Designing a minibinder against a winged helix domain

The target is a winged helix domain-containing protein from Paracoccaceae, possibly just one domain of the full protein.

Target sequence: MGKPQTWDRVIWTQISTDGTIGKFTTTAGETWALRALIAAGNEGLRPTDGAEGRFALLVEKLRALGVQIDSTSQAAGANVRTGFRLMGTVERFR

Starting minibinder, 87 residues: PLSEAEVRAFFARVFPSAAGLRERLAEWRRNREERERLFRRVLGPVFSPDEYRFQFRMLERLAEAPGLAGEAVEDFYLFVQDLLRSR

A model of the two together, with the target as the first chain:
Amino acid sequence: MGKPQTWDRVIWTQISTDGTIGKFTTTAGETWALRALIAAGNEGLRPTDGAEGRFALLVEKLRALGVQIDSTSQAAGANVRTGFRLMGTVERFR
Amino acid sequence: PLSEAEVRAFFARVFPSAAGLRERLAEWRRNREERERLFRRVLGPVFSPDEYRFQFRMLERLAEAPGLAGEAVEDFYLFVQDLLRSR
Repeated sequence: MGKPQTWDRVIWTQISTDGTIGKFTTTAGETWALRALIAAGNEGLRPTDGAEGRFALLVEKLRALGVQIDSTSQAAGANVRTGFRLMGTVERFR
Repeated sequence: PLSEAEVRAFFARVFPSAAGLRERLAEWRRNREERERLFRRVLGPVFSPDEYRFQFRMLERLAEAPGLAGEAVEDFYLFVQDLLRSR
């Protein structure tokens, strides 16, 4: 028997930088990425080179849900390094 | 390859509780080779070595966040489980 799909989904409330309130639901990977951004706070976080592709994909999924995430990109020799920072405030609804 | 139950047992042994997570991570910080050996068996199918270094840094940050360490461990477990099921 498979697990219920709702076990690995989390509901969040967002207060955007302009004060707009919204709700969204994340899958397991999206939840993990969002918790990492919350823990990183205003400093933001920069994934290692091996993690950047997967983390950037999760960030794009969060953006598609309406989550405000700033990013910067810097050339570092042949590589582009991207940092991410959560804007506004999010809280787990449940 | 490990079964779902073996992966759960591994996570339960490696991450004993939210209260002990910070001390466990500090121990692994001092014993990098042992940390990498333990995680390679479970995480190697879904993370490169560079990638699980990033994941471990995120666990460290979450372990320092007040009141959220236990949820962070469960969320990480569910993320890993989802990746393993997708391969």

The site is largely helical, spanning the target's Ala28 to Ala40 and Arg54 to Leu58, with the loop between them and outlying residues such as Trp7 and Arg92. The binder approaches it mainly through helices 4 and 5. Every structure and binding effect described here is computed, not measured. Each round makes substitutions in the current lead, the best binder design so far.

Round 1. Tighter or looser binding after Ala65→Arg, in a loop, and Phe76→Ser, in helix 5?

Result: Predicted tighter, and both are kept. Ala65 has no lasting contact, whereas arginine lies against target Ala39 and hydrogen-bonds to the backbone of target Ile38 and Ala39. Ser76 only grazes target Trp32, where phenylalanine rested. The binder shifts: its Phe47 and Phe54 reach that tryptophan, while its Asp50 loses hydrogen bonds to target Thr48 and Asp49. Neither substitution can be credited alone.

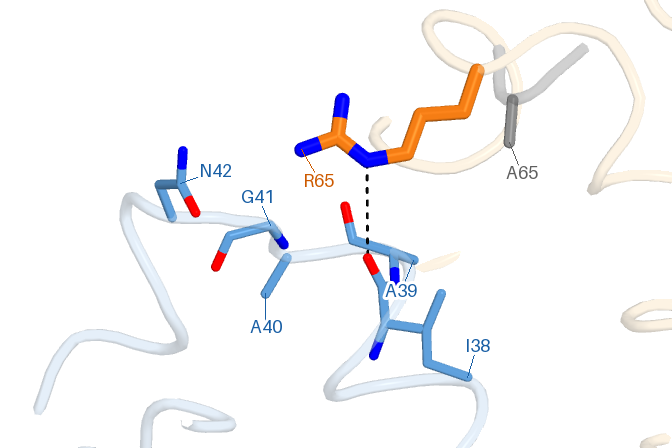
Ala65→Arg near target Ile38 to Asn42, with the old side chain gray, the new one orange and target residues blue. Throughout, dashed lines are the polar contacts of just the one model drawn; a bond that most other predictions lack is treated as absent in the text.

Round 2. True or false: Arg61→Asp, in helix 4, would outperform the current lead.

Result: False, it is predicted to underperform and is dropped. Arg61 forms a salt bridge with target Asp49, hydrogen-bonds to the backbone of target Gly44 and touches target Ala39 and Ala40. Aspartate keeps only Ala39. Lost reach and reversed charge probably cost more than binder Arg57 recovers by pairing with target Asp49.

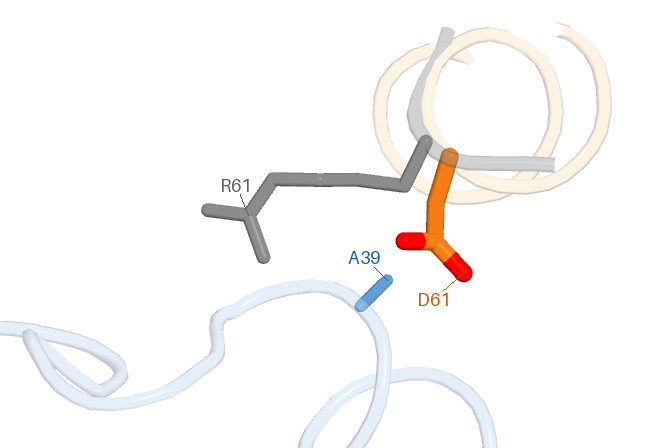
Arg61→Asp beside target Ala39, with the old binder laid onto the new pose.

Round 3. Predict the consequence of Ala72→Gln and Phe79→Asp, both in helix 5, for target engagement.

Result: Probably far weaker engagement, with no reliable placement of the binder, so the lead stands. Ala72 sits against target Arg35, and Phe79 covers target Ala28, Gly29 and Trp32. A charge likely suits that nonpolar patch poorly, though glutamine may also crowd the interface.

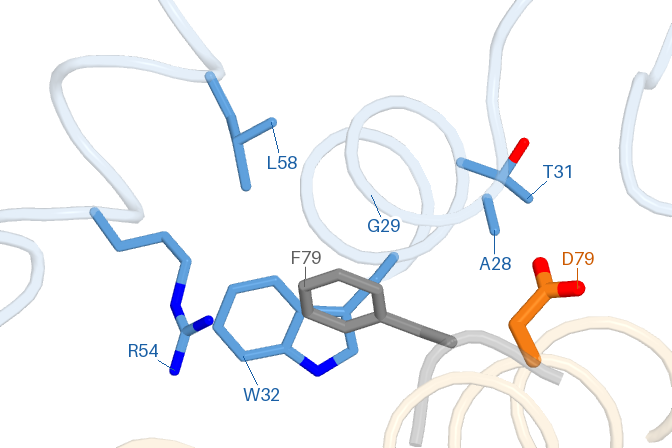
Phe79→Asp near target Ala28, Gly29 and Trp32, with the variant laid onto the earlier pose.

Round 4. Tighter or looser after Arg57→Glu, in helix 4, and Leu78→Pro, in helix 5?

Result: Much looser, by prediction, and no dependable complex emerges. Arg57 hydrogen-bonds to the backbone of target Asp49, while Leu78 just brushes target Trp7 and Ala28. Glutamate could repel the aspartate, and proline could kink the helix. Both are discarded.

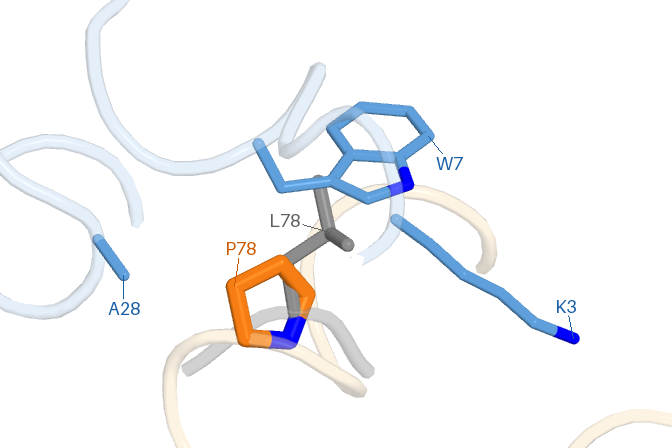
Leu78→Pro with target Lys3, Trp7 and Ala28.

Round 5. True or false: Ser48→Thr, in a loop, with Glu74→Lys, in helix 5, would outperform the lead.

Result: True, it is predicted to, and both carry forward. Neither position holds a consistent contact before or after. Binder Arg61 loses touch with target Ala39, and binder Leu83 with target Arg54. The contacts do not explain this gain.

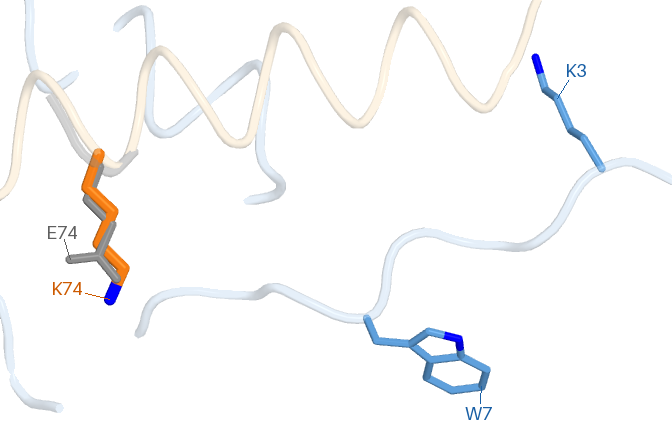
Glu74→Lys with target Lys3 and Trp7.

Round 6. Predict how Arg57→Lys, in helix 4, and Asp75→Gly, in helix 5, affect engagement.

Result: Probably much weaker engagement, leaving the binding mode uncertain and the lead unchanged. Asp75 lies against target Thr31 and forms a salt bridge with target Arg35. Glycine removes that charge and tends to loosen helices. Lysine stays positive but may miss Arg57's hydrogen bond to the target backbone.

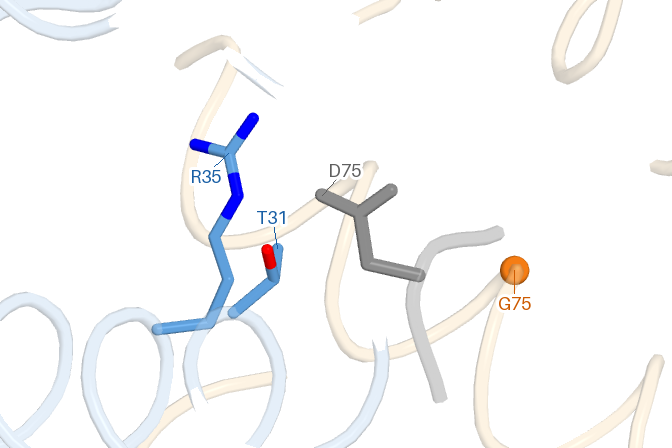
Asp75→Gly near target Thr31 and Arg35, with the variant laid onto the earlier pose.

Round 7. Tighter or looser after Leu78→Ile, in helix 5?

Result: Predicted tighter, making this the current lead. Leucine only skims target Ala28, while isoleucine settles against target Trp7. Branching nearer the backbone may present its nonpolar surface better to the ring. Binder Arg61 also regains target Ala39, although binder Phe47 leaves target Arg54.

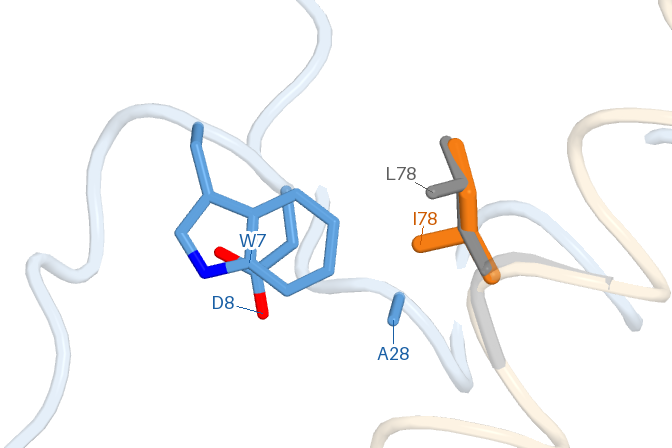
Leu78→Ile with target Trp7, Asp8 and Ala28.

Round 8. True or false: Phe54→Asn with Met58→Phe, both in helix 4, would beat the lead.

Result: False, it is predicted to fall far short, without a trustworthy docking, and is set aside. Phe54 nestles among target Trp32, Ala36, Leu45, Ala51 and Phe55, a hydrophobic pocket that small, polar asparagine would likely fill badly. Met58 touches target Ala36, where a rigid ring might also clash.

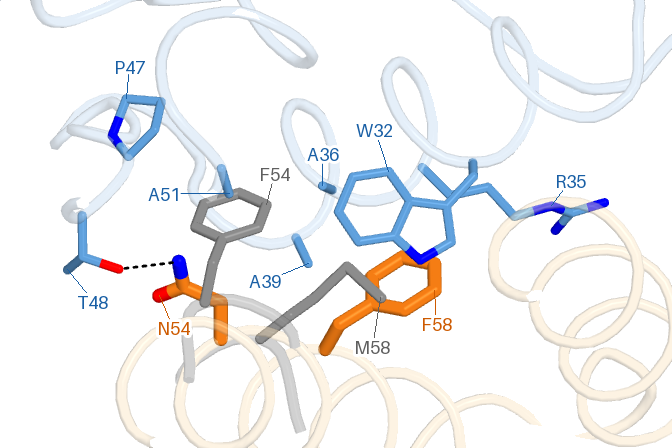
Phe54→Asn and Met58→Phe near target Trp32, Ala36 and Ala51.

Round 9. Predict the effect of Glu51→Leu, in helix 4, on engagement.

Result: Probably far weaker engagement, with no credible bound arrangement, so glutamate stays. Glu51 lies along target Arg54 and forms a salt bridge with it. Leucine offers nonpolar surface but no charge, which suggests that the ionic pairing matters.

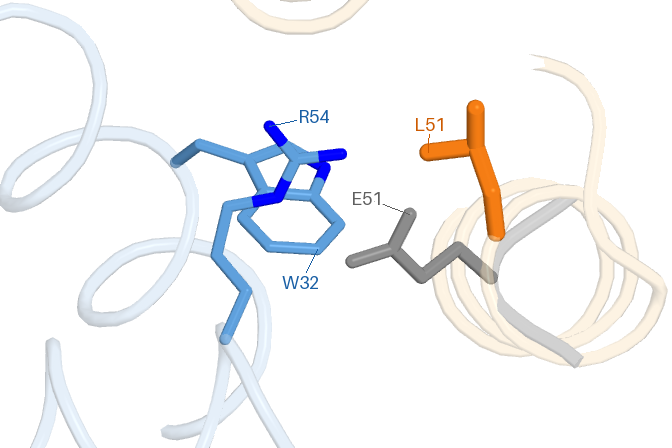
Glu51→Leu near target Trp32 and Arg54, with the variant laid onto the earlier pose.

Round 10. Tighter or looser after Asp82→Pro, in helix 5?

Result: Predicted much looser, with the binder's position unresolved, and the lead stands. Asp82 touches target Ala28 and sits near the like-charged target Asp8. Proline would remove that repulsion, but it lacks the backbone hydrogen a helix needs, and the likely distortion may outweigh any relief.

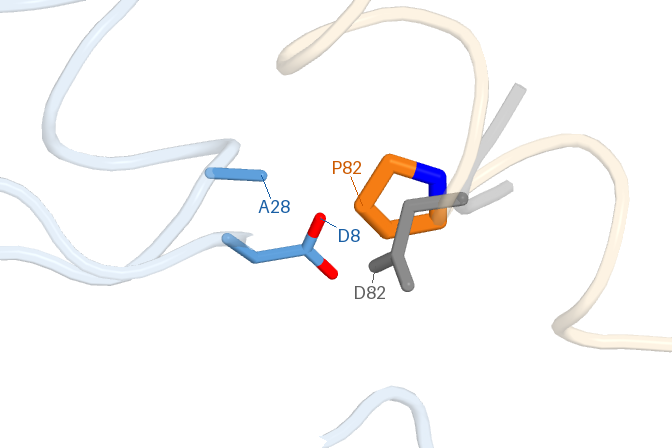
Asp82→Pro with target Asp8 and Ala28.

Round 11. True or false: Phe54→Val, in helix 4, with Asp75→Asn, in helix 5, would outperform the lead.

Result: False, it is expected to do far worse, yields no convincing complex and is dropped. Valine is hydrophobic but probably too short to span the pocket from target Trp32 to Phe55. Asparagine keeps aspartate's shape without its charge for target Arg35. Either could be responsible.

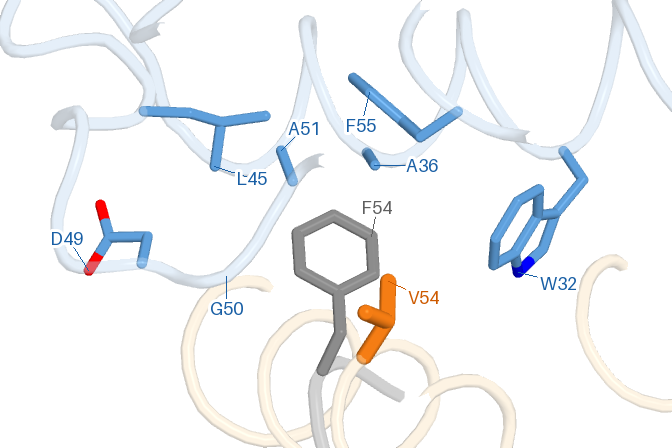
Phe54→Val among target Trp32, Ala36, Leu45, Ala51 and Phe55, with the variant laid onto the earlier pose.

Round 12. Predict the consequence of Phe47→Leu, in a loop, and Glu71→Ala, in helix 5.

Result: Probably much weaker engagement, with no clear docking, so neither is kept. Phe47 rests against target Trp32, and Glu71 forms a salt bridge with target Arg92. Losing an aromatic contact and an ion pair together plausibly explains the decline, in unknown shares.

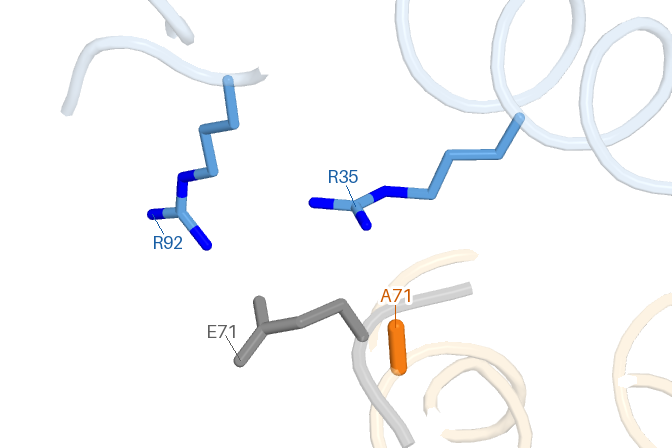
Glu71→Ala with target Arg35 and Arg92.

Round 13. Tighter or looser after Asp75→Pro and Arg85→Lys, both in helix 5?

Result: Far looser in the model, which cannot place the binder reliably, and both are discarded. Proline, like glycine and asparagine, cannot form the salt bridge to target Arg35, and it may also bend the helix. Arg85 leans on target Trp7 near target Lys3; lysine would keep the like charge while losing arginine's flat tip.

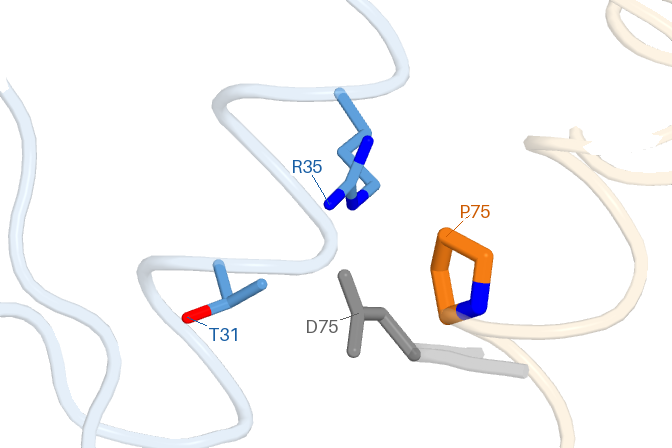
Asp75→Pro with target Thr31 and Arg35.

Round 14. True or false: Arg65→His, in a loop, would outperform the lead.

Result: False, it is predicted to underperform by a wide margin, so arginine stays. Arg65 touches target Ala39 and hydrogen-bonds to its backbone. Histidine, like the original alanine, makes no lasting contact, probably for lack of reach. Binder Phe54 also loses target Ala51.

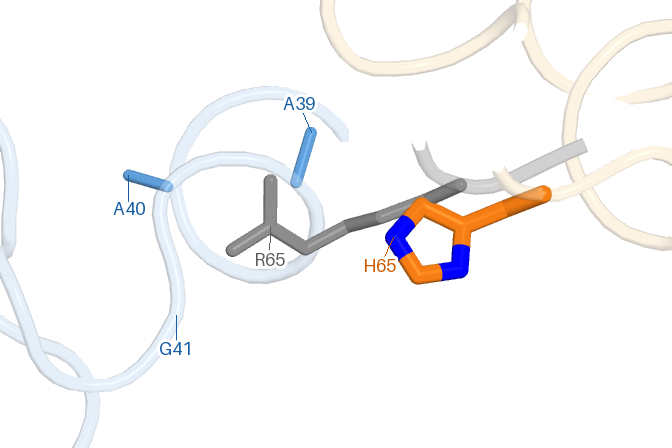
Arg65→His with target Ala39, Ala40 and Gly41.

Round 15. Predict what Ser76→Pro, in helix 5, does to engagement.

Result: Probably far weaker engagement, with no dependable bound structure, and serine remains. Ser76 scarcely meets target Trp32, so there is little contact to lose. More likely, proline disrupts the helix carrying binder Asp75 and Phe79.

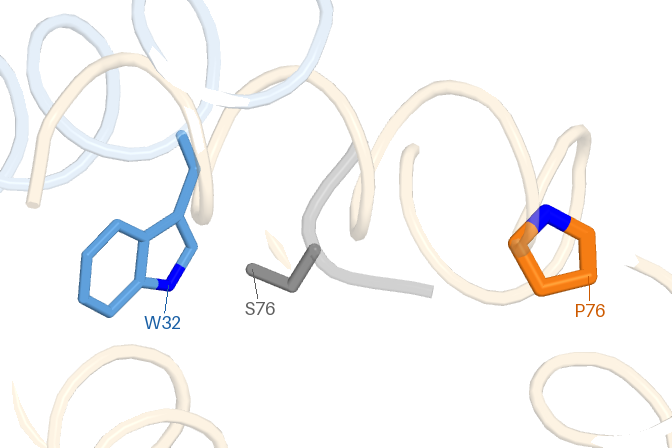
Ser76→Pro beside target Trp32, with the variant laid onto the earlier pose.

Round 16. Tighter or looser after Phe79→Val and Arg85→Trp, both in helix 5?

Result: Predicted much looser, with the docking in doubt, and the lead holds. Valine, like aspartate, is probably too small to replace the ring over target Ala28, Gly29 and Trp32. Tryptophan removes a charge near target Lys3 but may fit poorly against target Trp7. Their effects cannot be separated.

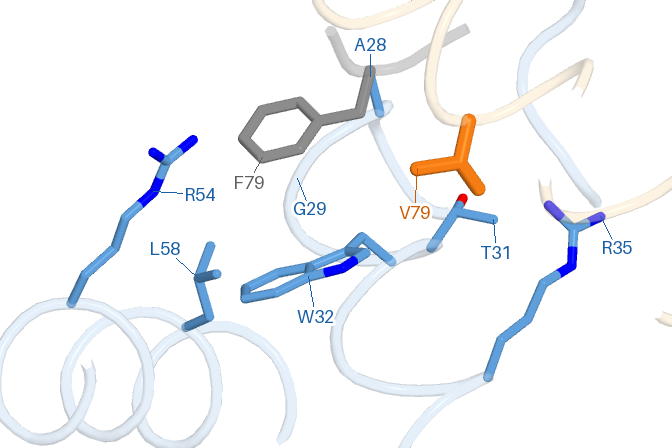
Phe79→Val near target Ala28, Gly29 and Trp32.

Round 17. True or false: Gln55→Arg, in helix 4, with Glu71→Met, in helix 5, would beat the lead.

Result: False, it is expected to do far worse, finds no secure placement and is dropped. Gln55 hydrogen-bonds to target Trp32, whose ring nitrogen needs an acceptor that arginine's side chain cannot supply. Methionine, like alanine, cannot pair with the charge of target Arg92. Both losses may contribute.

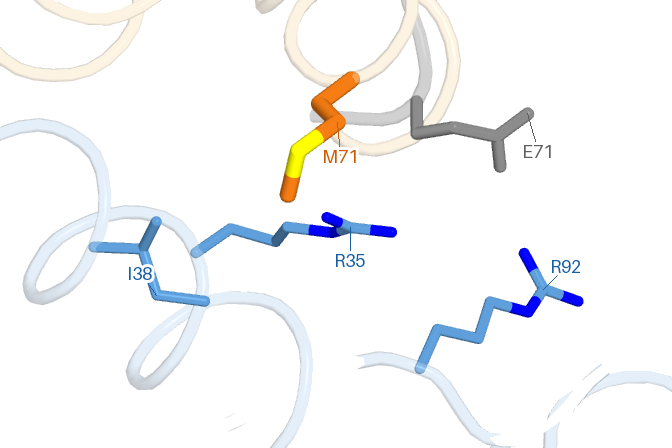
Glu71→Met near target Arg35, Ile38 and Arg92, with the variant laid onto the earlier pose.

The best design overall comes from round 7 and carries Ser48→Thr, Ala65→Arg, Glu74→Lys, Phe76→Ser and Leu78→Ile. Its interface is modelled with confidence, and it is predicted to bind far better than the start.

Final sequence: PLSEAEVRAFFARVFPSAAGLRERLAEWRRNREERERLFRRVLGPVFTPDEYRFQFRMLERLAERPGLAGEAVKDSYIFVQDLLRSR

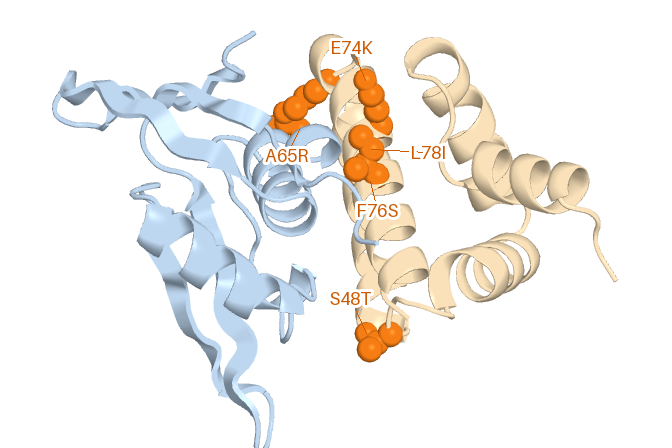
The final complex, with the target pale blue, the binder pale orange and side chains that differ from the start as orange spheres.

For this target, the predictions favor a nonpolar center with charged partners around it. Single substitutions give the clearest guidance: glutamate at binder position 51 for target Arg54, long arginines at 61 and 65 to reach target Asp49 and the backbone from Ala39 to Gly44, and isoleucine at 78 against target Trp7.

Paired substitutions suggest, less firmly, keeping phenylalanines at binder positions 47, 54 and 79 around target Trp32, a hydrogen-bond acceptor at 55, and acids at 71 and 75 for target Arg92 and Arg35. The predictions argue against shrinking those rings, neutralizing those acids, shortening the arginines at 61 and 65, or putting proline into helix 5.